Designing a minibinder for an ESAT-6-like protein

The target is an ESAT-6-like protein from Amycolatopsis.

Target sequence: MNSGDHFKIVYEAMNTAGRDIQNTATQIGQAAEDQVARMRNTIGAGWGGNNAEEMGQQFALMQKRTGYHVDGMNQSGRDYDSVCNIGQTCESRVSNIVNS

Starting binder sequence: MSKKQLSKKKKEKKLKKVFLRVVRRLKKRGKRTLKFPKETYGDSDQLISLAKKVVRAFERVLDAIEKV

Here is the predicted structure of the unmutated complex.
Amino acid sequence: MNSGDHFKIVYEAMNTAGRDIQNTATQIGQAAEDQVARMRNTIGAGWGGNNAEEMGQQFALMQKRTGYHVDGMNQSGRDYDSVCNIGQTCESRVSNIVNS
Amino acid sequence: MSKKQLSKKKKEKKLKKVFLRVVRRLKKRGKRTLKFPKETYGDSDQLISLAKKVVRAFERVLDAIEKV
Repeated sequence: MNSGDHFKIVYEAMNTAGRDIQNTATQIGQAAEDQVARMRNTIGAGWGGNNAEEMGQQFALMQKRTGYHVDGMNQSGRDYDSVCNIGQTCESRVSNIVNS
Repeated sequence: MSKKQLSKKKKEKKLKKVFLRVVRRLKKRGKRTLKFPKETYGDSDQLISLAKKVVRAFERVLDAIEKV
């Protein structure tokens, strides 16, 4: 497409990908929480004592690691908005120089 | 092709190269997501599938840039 903005398809792709990444990051967070919940239920139903408490601490560490990755994915999605703004600013300045 | 069109094409090619460099860096950050499910949860088909969706989202942007 070339409606006076040669990169319009690229900007649309960046915006779409940014949303998809952030939505998928949310789904990853939920799926990971569901996985931990299933593991806790399996262990809690048949286990007790110090082993259960130690496993609980390991599940919390797993959830913390998940948070780091989800946060990174969300930041990458927001970075697409930044790249899109920079590109549109650059393209506008280049267009003004060529058309003056 | 006129001088004006040729100069515009050269500047668009440079902008394309800038986009490719930045988006490849963002994809590198996102590829850490592919290793995370197995390293943390083992073989979870759901988590691995979701991580692949993230990588495909980065790849779609690269494909769009390369077609410009």

All structures and binding effects here are computed estimates that only experiments could confirm.

Q: Assuming the binder variant p.Val54Leu were built, would it beat the starting design at binding the target?

A: Probably not; it is predicted to fall short. Val54, in the binder's second helix, rests against target Ile21 and Thr24. Leucine keeps Ile21 but trades Thr24 for Met73, suggesting that the shorter valine fits this spot better.

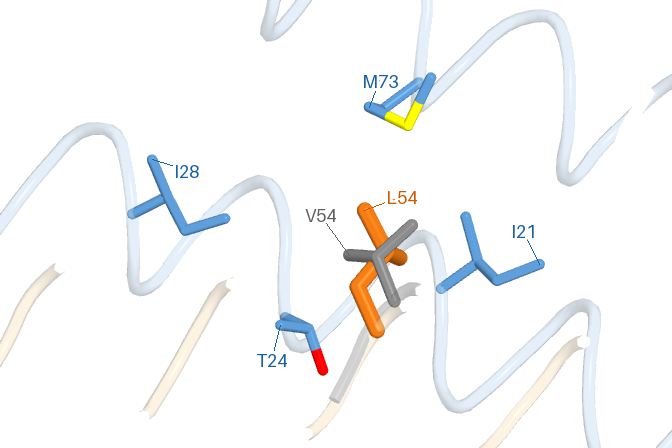
The p.Val54Leu swap, with the old side chain gray, the new one orange, and target Ile21, Thr24, Ile28 and Met73 blue. Dashes in these pictures mark polar contacts in a single prediction; only those that persist from model to model count as bonds in the text.

Q: How does p.Arg29Gln compare with the starting design in affinity?

A: Its predicted affinity is lower. Arg29, in the binder's first helix, forms a salt bridge with target Asp79. The shorter, neutral glutamine only grazes the target, and binder Leu26 also loses touch with Asp79. The charge pair probably helps hold this region together.

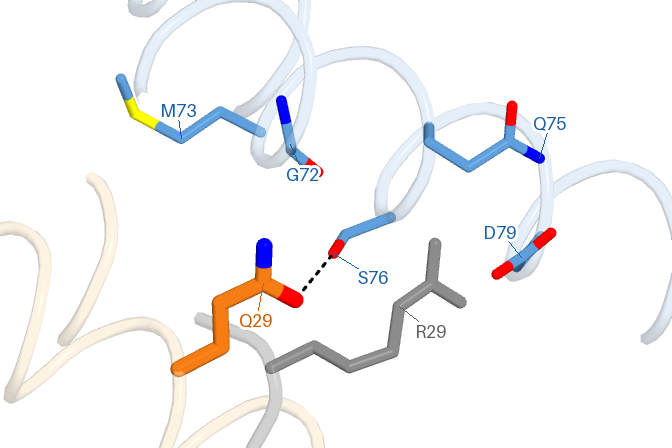
The p.Arg29Gln swap beside target Gly72, Met73, Ser76 and Asp79.

Q: Does p.Ala57Trp cost us anything in binding?

A: No, predicted binding holds, and the starting design stays. In the second helix, tryptophan keeps alanine's contacts with target Ala17 and Ile21 and adds Thr16 and Asp20. However, binder Arg60 loses its salt bridge to Asp20, so gain and loss may cancel.

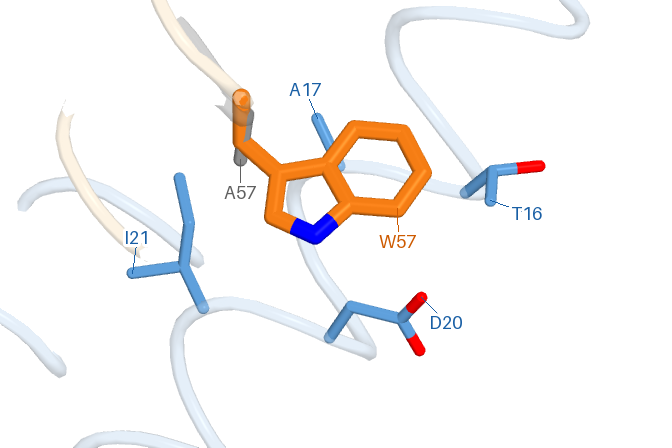
The p.Ala57Trp swap with target Thr16, Ala17, Asp20 and Ile21.

Q: Does the p.Val18Phe variant show enhanced affinity over the starting design?

A: Yes, predicted affinity is greatly enhanced, and this becomes the best design so far. Val18, in the binder's first helix, has no steady partner on the target, whereas phenylalanine reaches target Ile86. The larger ring plausibly buries hydrophobic surface that valine leaves uncovered. Binder Lys8 and Leu15 also gain contacts with target Val94 and Gly87, respectively.

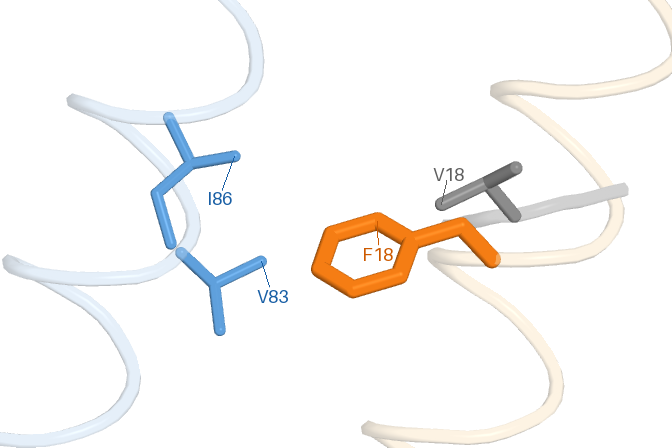
The p.Val18Phe swap near target Val83 and Ile86.

Q: In the computational model, does p.Phe58Leu tighten or loosen the complex?

A: It loosens the complex, so the swap is dropped. Phe58, in the binder's second helix, lies against target Ile21, Ser76 and Tyr80. Leucine is also hydrophobic but misses Ser76, and a flat ring may suit this space better than a branched chain.

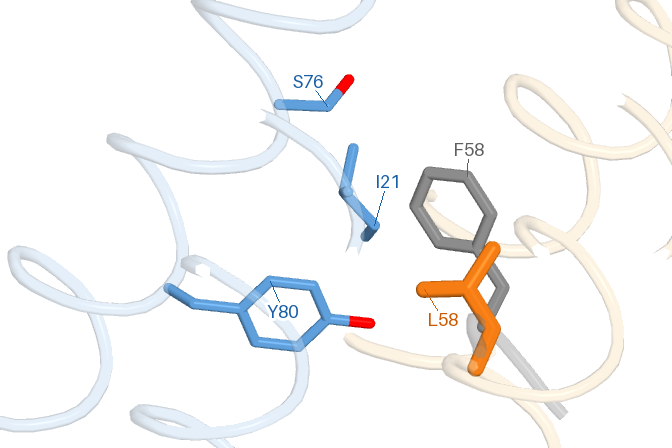
The p.Phe58Leu swap among target Ile21, Ser76 and Tyr80.

Q: True or false: p.Phe19Leu weakens binding to the target.

A: True, predicted binding is weaker. From the first helix, binder Phe19 touches target Phe7, Val10, Tyr11, Met14, Val83 and Gly87, bridging distant stretches of the chain. Leucine retains only Phe7, apparently being too small to span this largely hydrophobic patch.

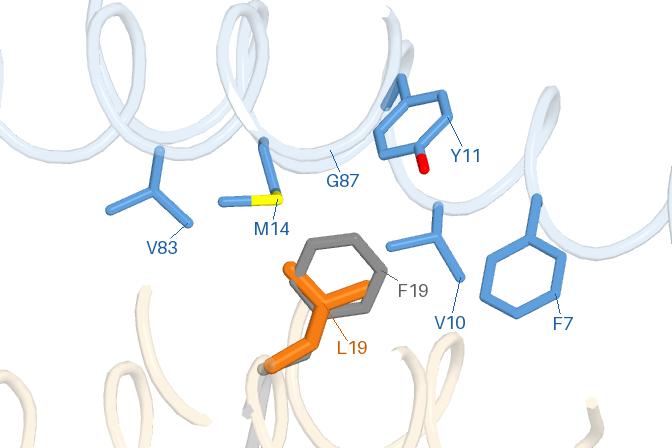
The p.Phe19Leu swap with target Phe7, Val10, Tyr11, Met14, Val83 and Gly87.

Q: If the p.Thr33Met variant were built, would it beat the best design so far?

A: Probably not; they are predicted to be even, and threonine stays. Binder Thr33, in the first helix, touches target Met73. The longer methionine reaches His69 as well, but the added contact brings no clear benefit.

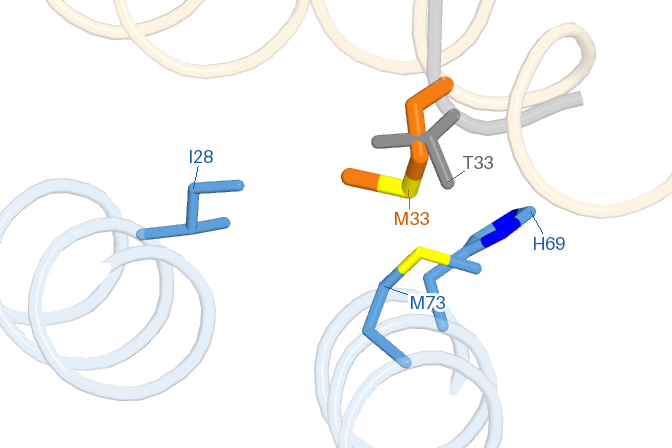
The p.Thr33Met swap near target Ile28, His69 and Met73.

Q: How does the affinity of p.Glu12Met compare with that of the best design so far?

A: The predictions match closely, so the swap is not kept. Binder Glu12, in the first helix, touches target His6 and Phe7 and lies near the negative charge of Glu91. Methionine removes that possible repulsion and adds packing against target Glu91 and Val94. These contacts do not explain the lack of a gain.

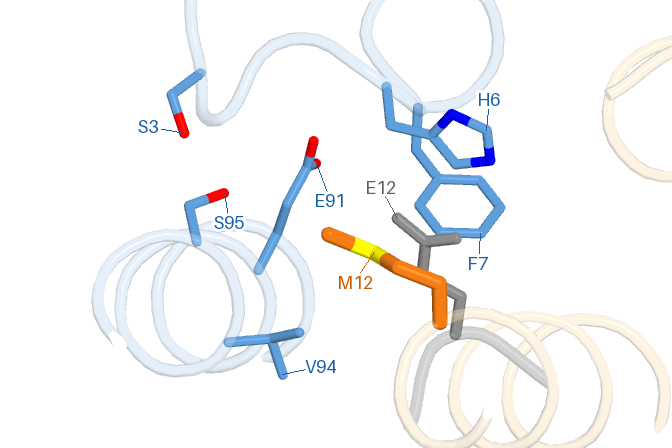
The p.Glu12Met swap with target His6, Phe7, Glu91 and Val94.

Q: Does p.Leu47Tyr cost us any binding?

A: Yes, some predicted binding is lost. Binder Leu47, in the second helix, nestles against target Ile28, Ala31 and Ala32. Tyrosine only brushes them, and neighbouring binder Gln46 loses its contact with Ala31. The long, rigid side chain probably fits this surface poorly.

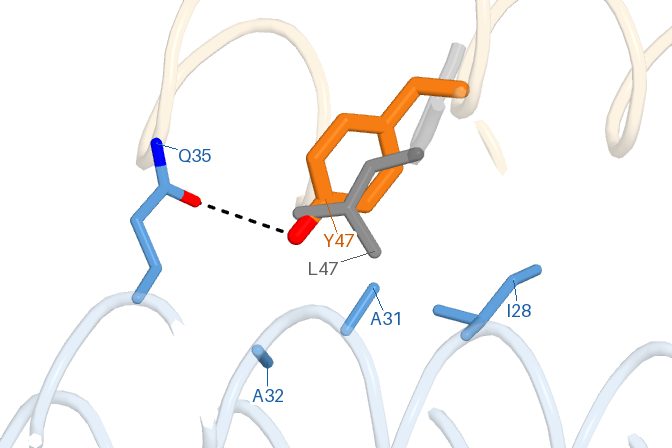
The p.Leu47Tyr swap beside target Ile28, Ala31, Ala32 and Gln35.

Q: Does p.Ala51Met enhance affinity over the best design so far?

A: No, predicted affinity is sharply diminished. Binder Ala51, in the second helix, just grazes target Ile28, and methionine finds no steady target contact. Nearby, binder Leu47 loses target Ala31, and binder Val54 loses target Met73. The extra bulk may disturb how the helix sits.

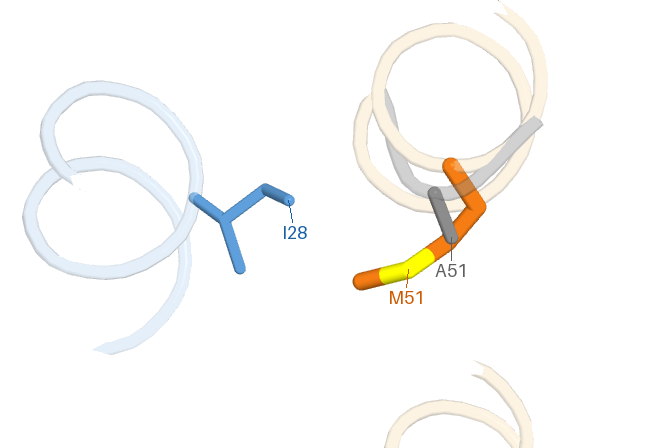
The p.Ala51Met swap near target Ile28.

Q: Does p.Phe58His tighten or loosen the modelled complex?

A: It tightens the modelled complex, and His58 joins Phe18 in the best design so far. Histidine gives up target Ser76 but still lies against Ile21 and Tyr80, and it adds a hydrogen bond to Tyr80. Binder Val23 also gains contact with that tyrosine. A flat ring with polar nitrogens seems well matched to a partner that is itself both aromatic and polar.

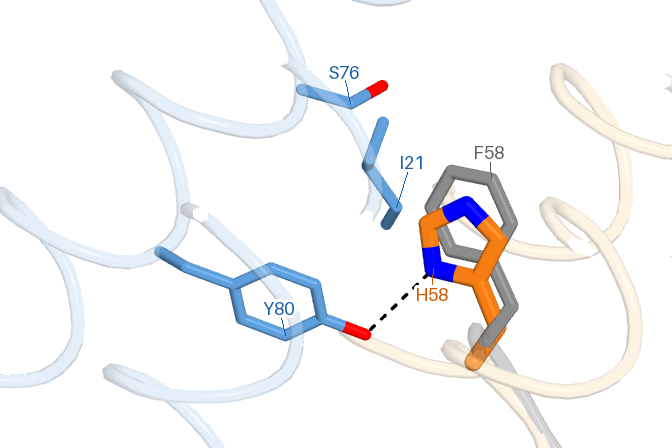
The p.Phe58His swap among target Ile21, Ser76 and Tyr80.

Q: True or false: p.Ile65Asp makes this a weaker binder.

A: True, it is predicted to be far weaker. Binder Ile65, late in the second helix, covers target Val10. Aspartate instead forms a hydrogen bond with target His6, which probably cannot repay the cost of replacing hydrophobic packing with a charged group.

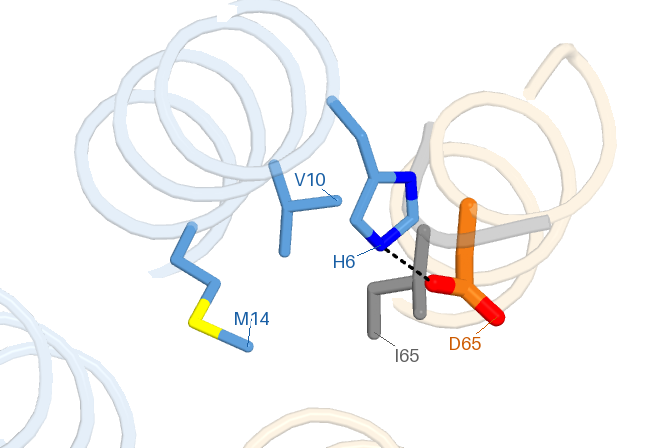
The p.Ile65Asp swap with target His6, Val10 and Met14.

Q: Assuming p.His58Gln were made, would it bind better than the best design so far?

A: Probably not; it is expected to fall short, so histidine stays. Both side chains touch target Ile21 and Tyr80 and hydrogen-bond to Tyr80, so their own contacts do not explain the gap. Together with the leucine variant, this suggests that ring shape or rigidity matters here.

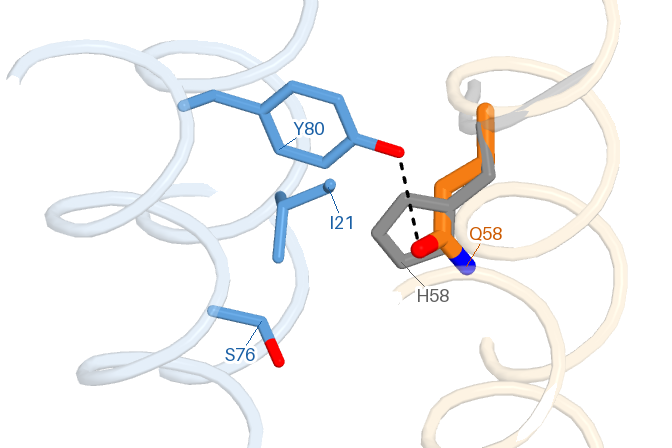
The p.His58Gln swap among target Ile21, Ser76 and Tyr80.

Q: Where does p.Phe19Thr stand against the best design so far in affinity?

A: It is predicted to trail. Small, polar threonine only skims target Phe7, Met14 and Val83, giving up the broad contact of binder Phe19. As with leucine, the likely problem is an underfilled hydrophobic patch.

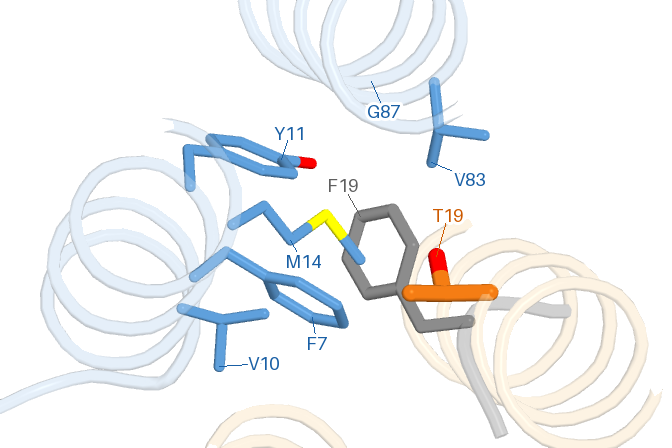
The p.Phe19Thr swap with target Phe7, Val10, Tyr11, Met14, Val83 and Gly87.

Q: Does p.Phe36Asn carry a cost in binding?

A: No, computed binding holds, though the swap is not adopted. Binder Phe36, in the first helix, leans on target Ile28, Thr66 and His69, while asparagine makes no lasting contact. New backbone hydrogen bonds, from binder Glu39 and Thr40 to target Arg65 and Thr66 respectively, may compensate.

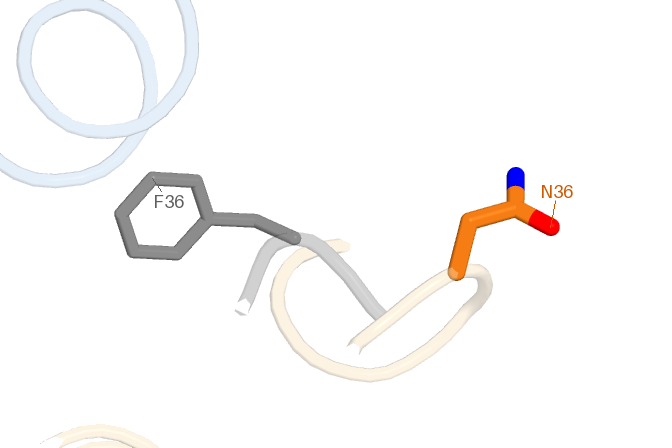
The p.Phe36Asn swap, with the old binder laid onto the new pose and no target residue close enough to draw.

Q: Does the p.Leu47Ile variant show enhanced affinity?

A: No, predicted affinity is comparable, and leucine stays. Isoleucine loses target Ile28 but keeps Ala31 and Ala32. Unlike tyrosine, it preserves leucine's size and aliphatic character, which may be enough here.

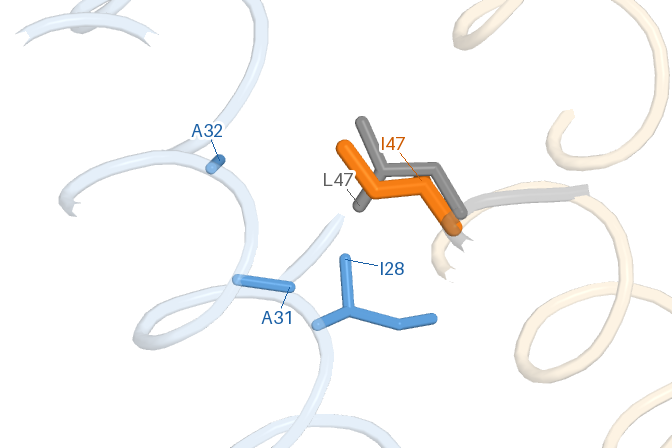
The p.Leu47Ile swap beside target Ile28, Ala31 and Ala32.

Q: In the model, does p.Lys11Arg tighten or loosen the complex?

A: Neither; modelled binding is about the same, and lysine stays. At this first-helix position, both long, positively charged side chains rest against target Val94, so they appear to do the same job.

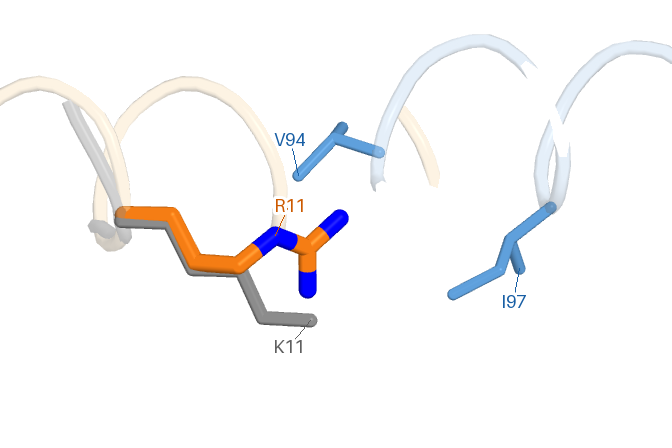
The p.Lys11Arg swap near target Val94 and Ile97.

The best design overall carries p.Val18Phe and p.Phe58His. It is predicted to bind far better than the starting design, with a confidently modelled interface.

Final binder sequence: MSKKQLSKKKKEKKLKKFFLRVVRRLKKRGKRTLKFPKETYGDSDQLISLAKKVVRAHERVLDAIEKV

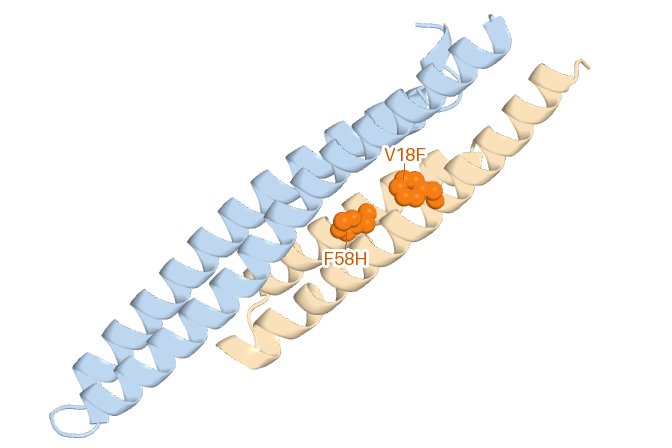
The whole final complex, with the target pale blue, the binder pale orange, and the side chains of binder Phe18 and His58 as orange spheres.

For this target, the predictions favor a hydrophobic face across both binder helices, supported by well-placed polar groups. On the first helix, they favor large aromatic side chains at position 18, against target Ile86, and at position 19, across the patch around target Phe7, Met14 and Val83. Arginine at position 29 supplies a positive partner for target Asp79. On the second helix, they favor leucine or isoleucine at 47, a small alanine at 51, a compact valine at 54, histidine's hydrogen-bonding ring at 58 beside target Tyr80, and hydrophobic isoleucine at 65 over target Val10.

The predictions argue against shrinking binder position 19, neutralizing 29, enlarging 47 or 54, and removing the ring at 58, and most strongly against bulk at 51 or a negative charge at 65. Binder positions 11, 12, 33, 36 and 57 tolerate the swaps tried without a clear gain, so extra contacts alone are no assurance of better predicted binding.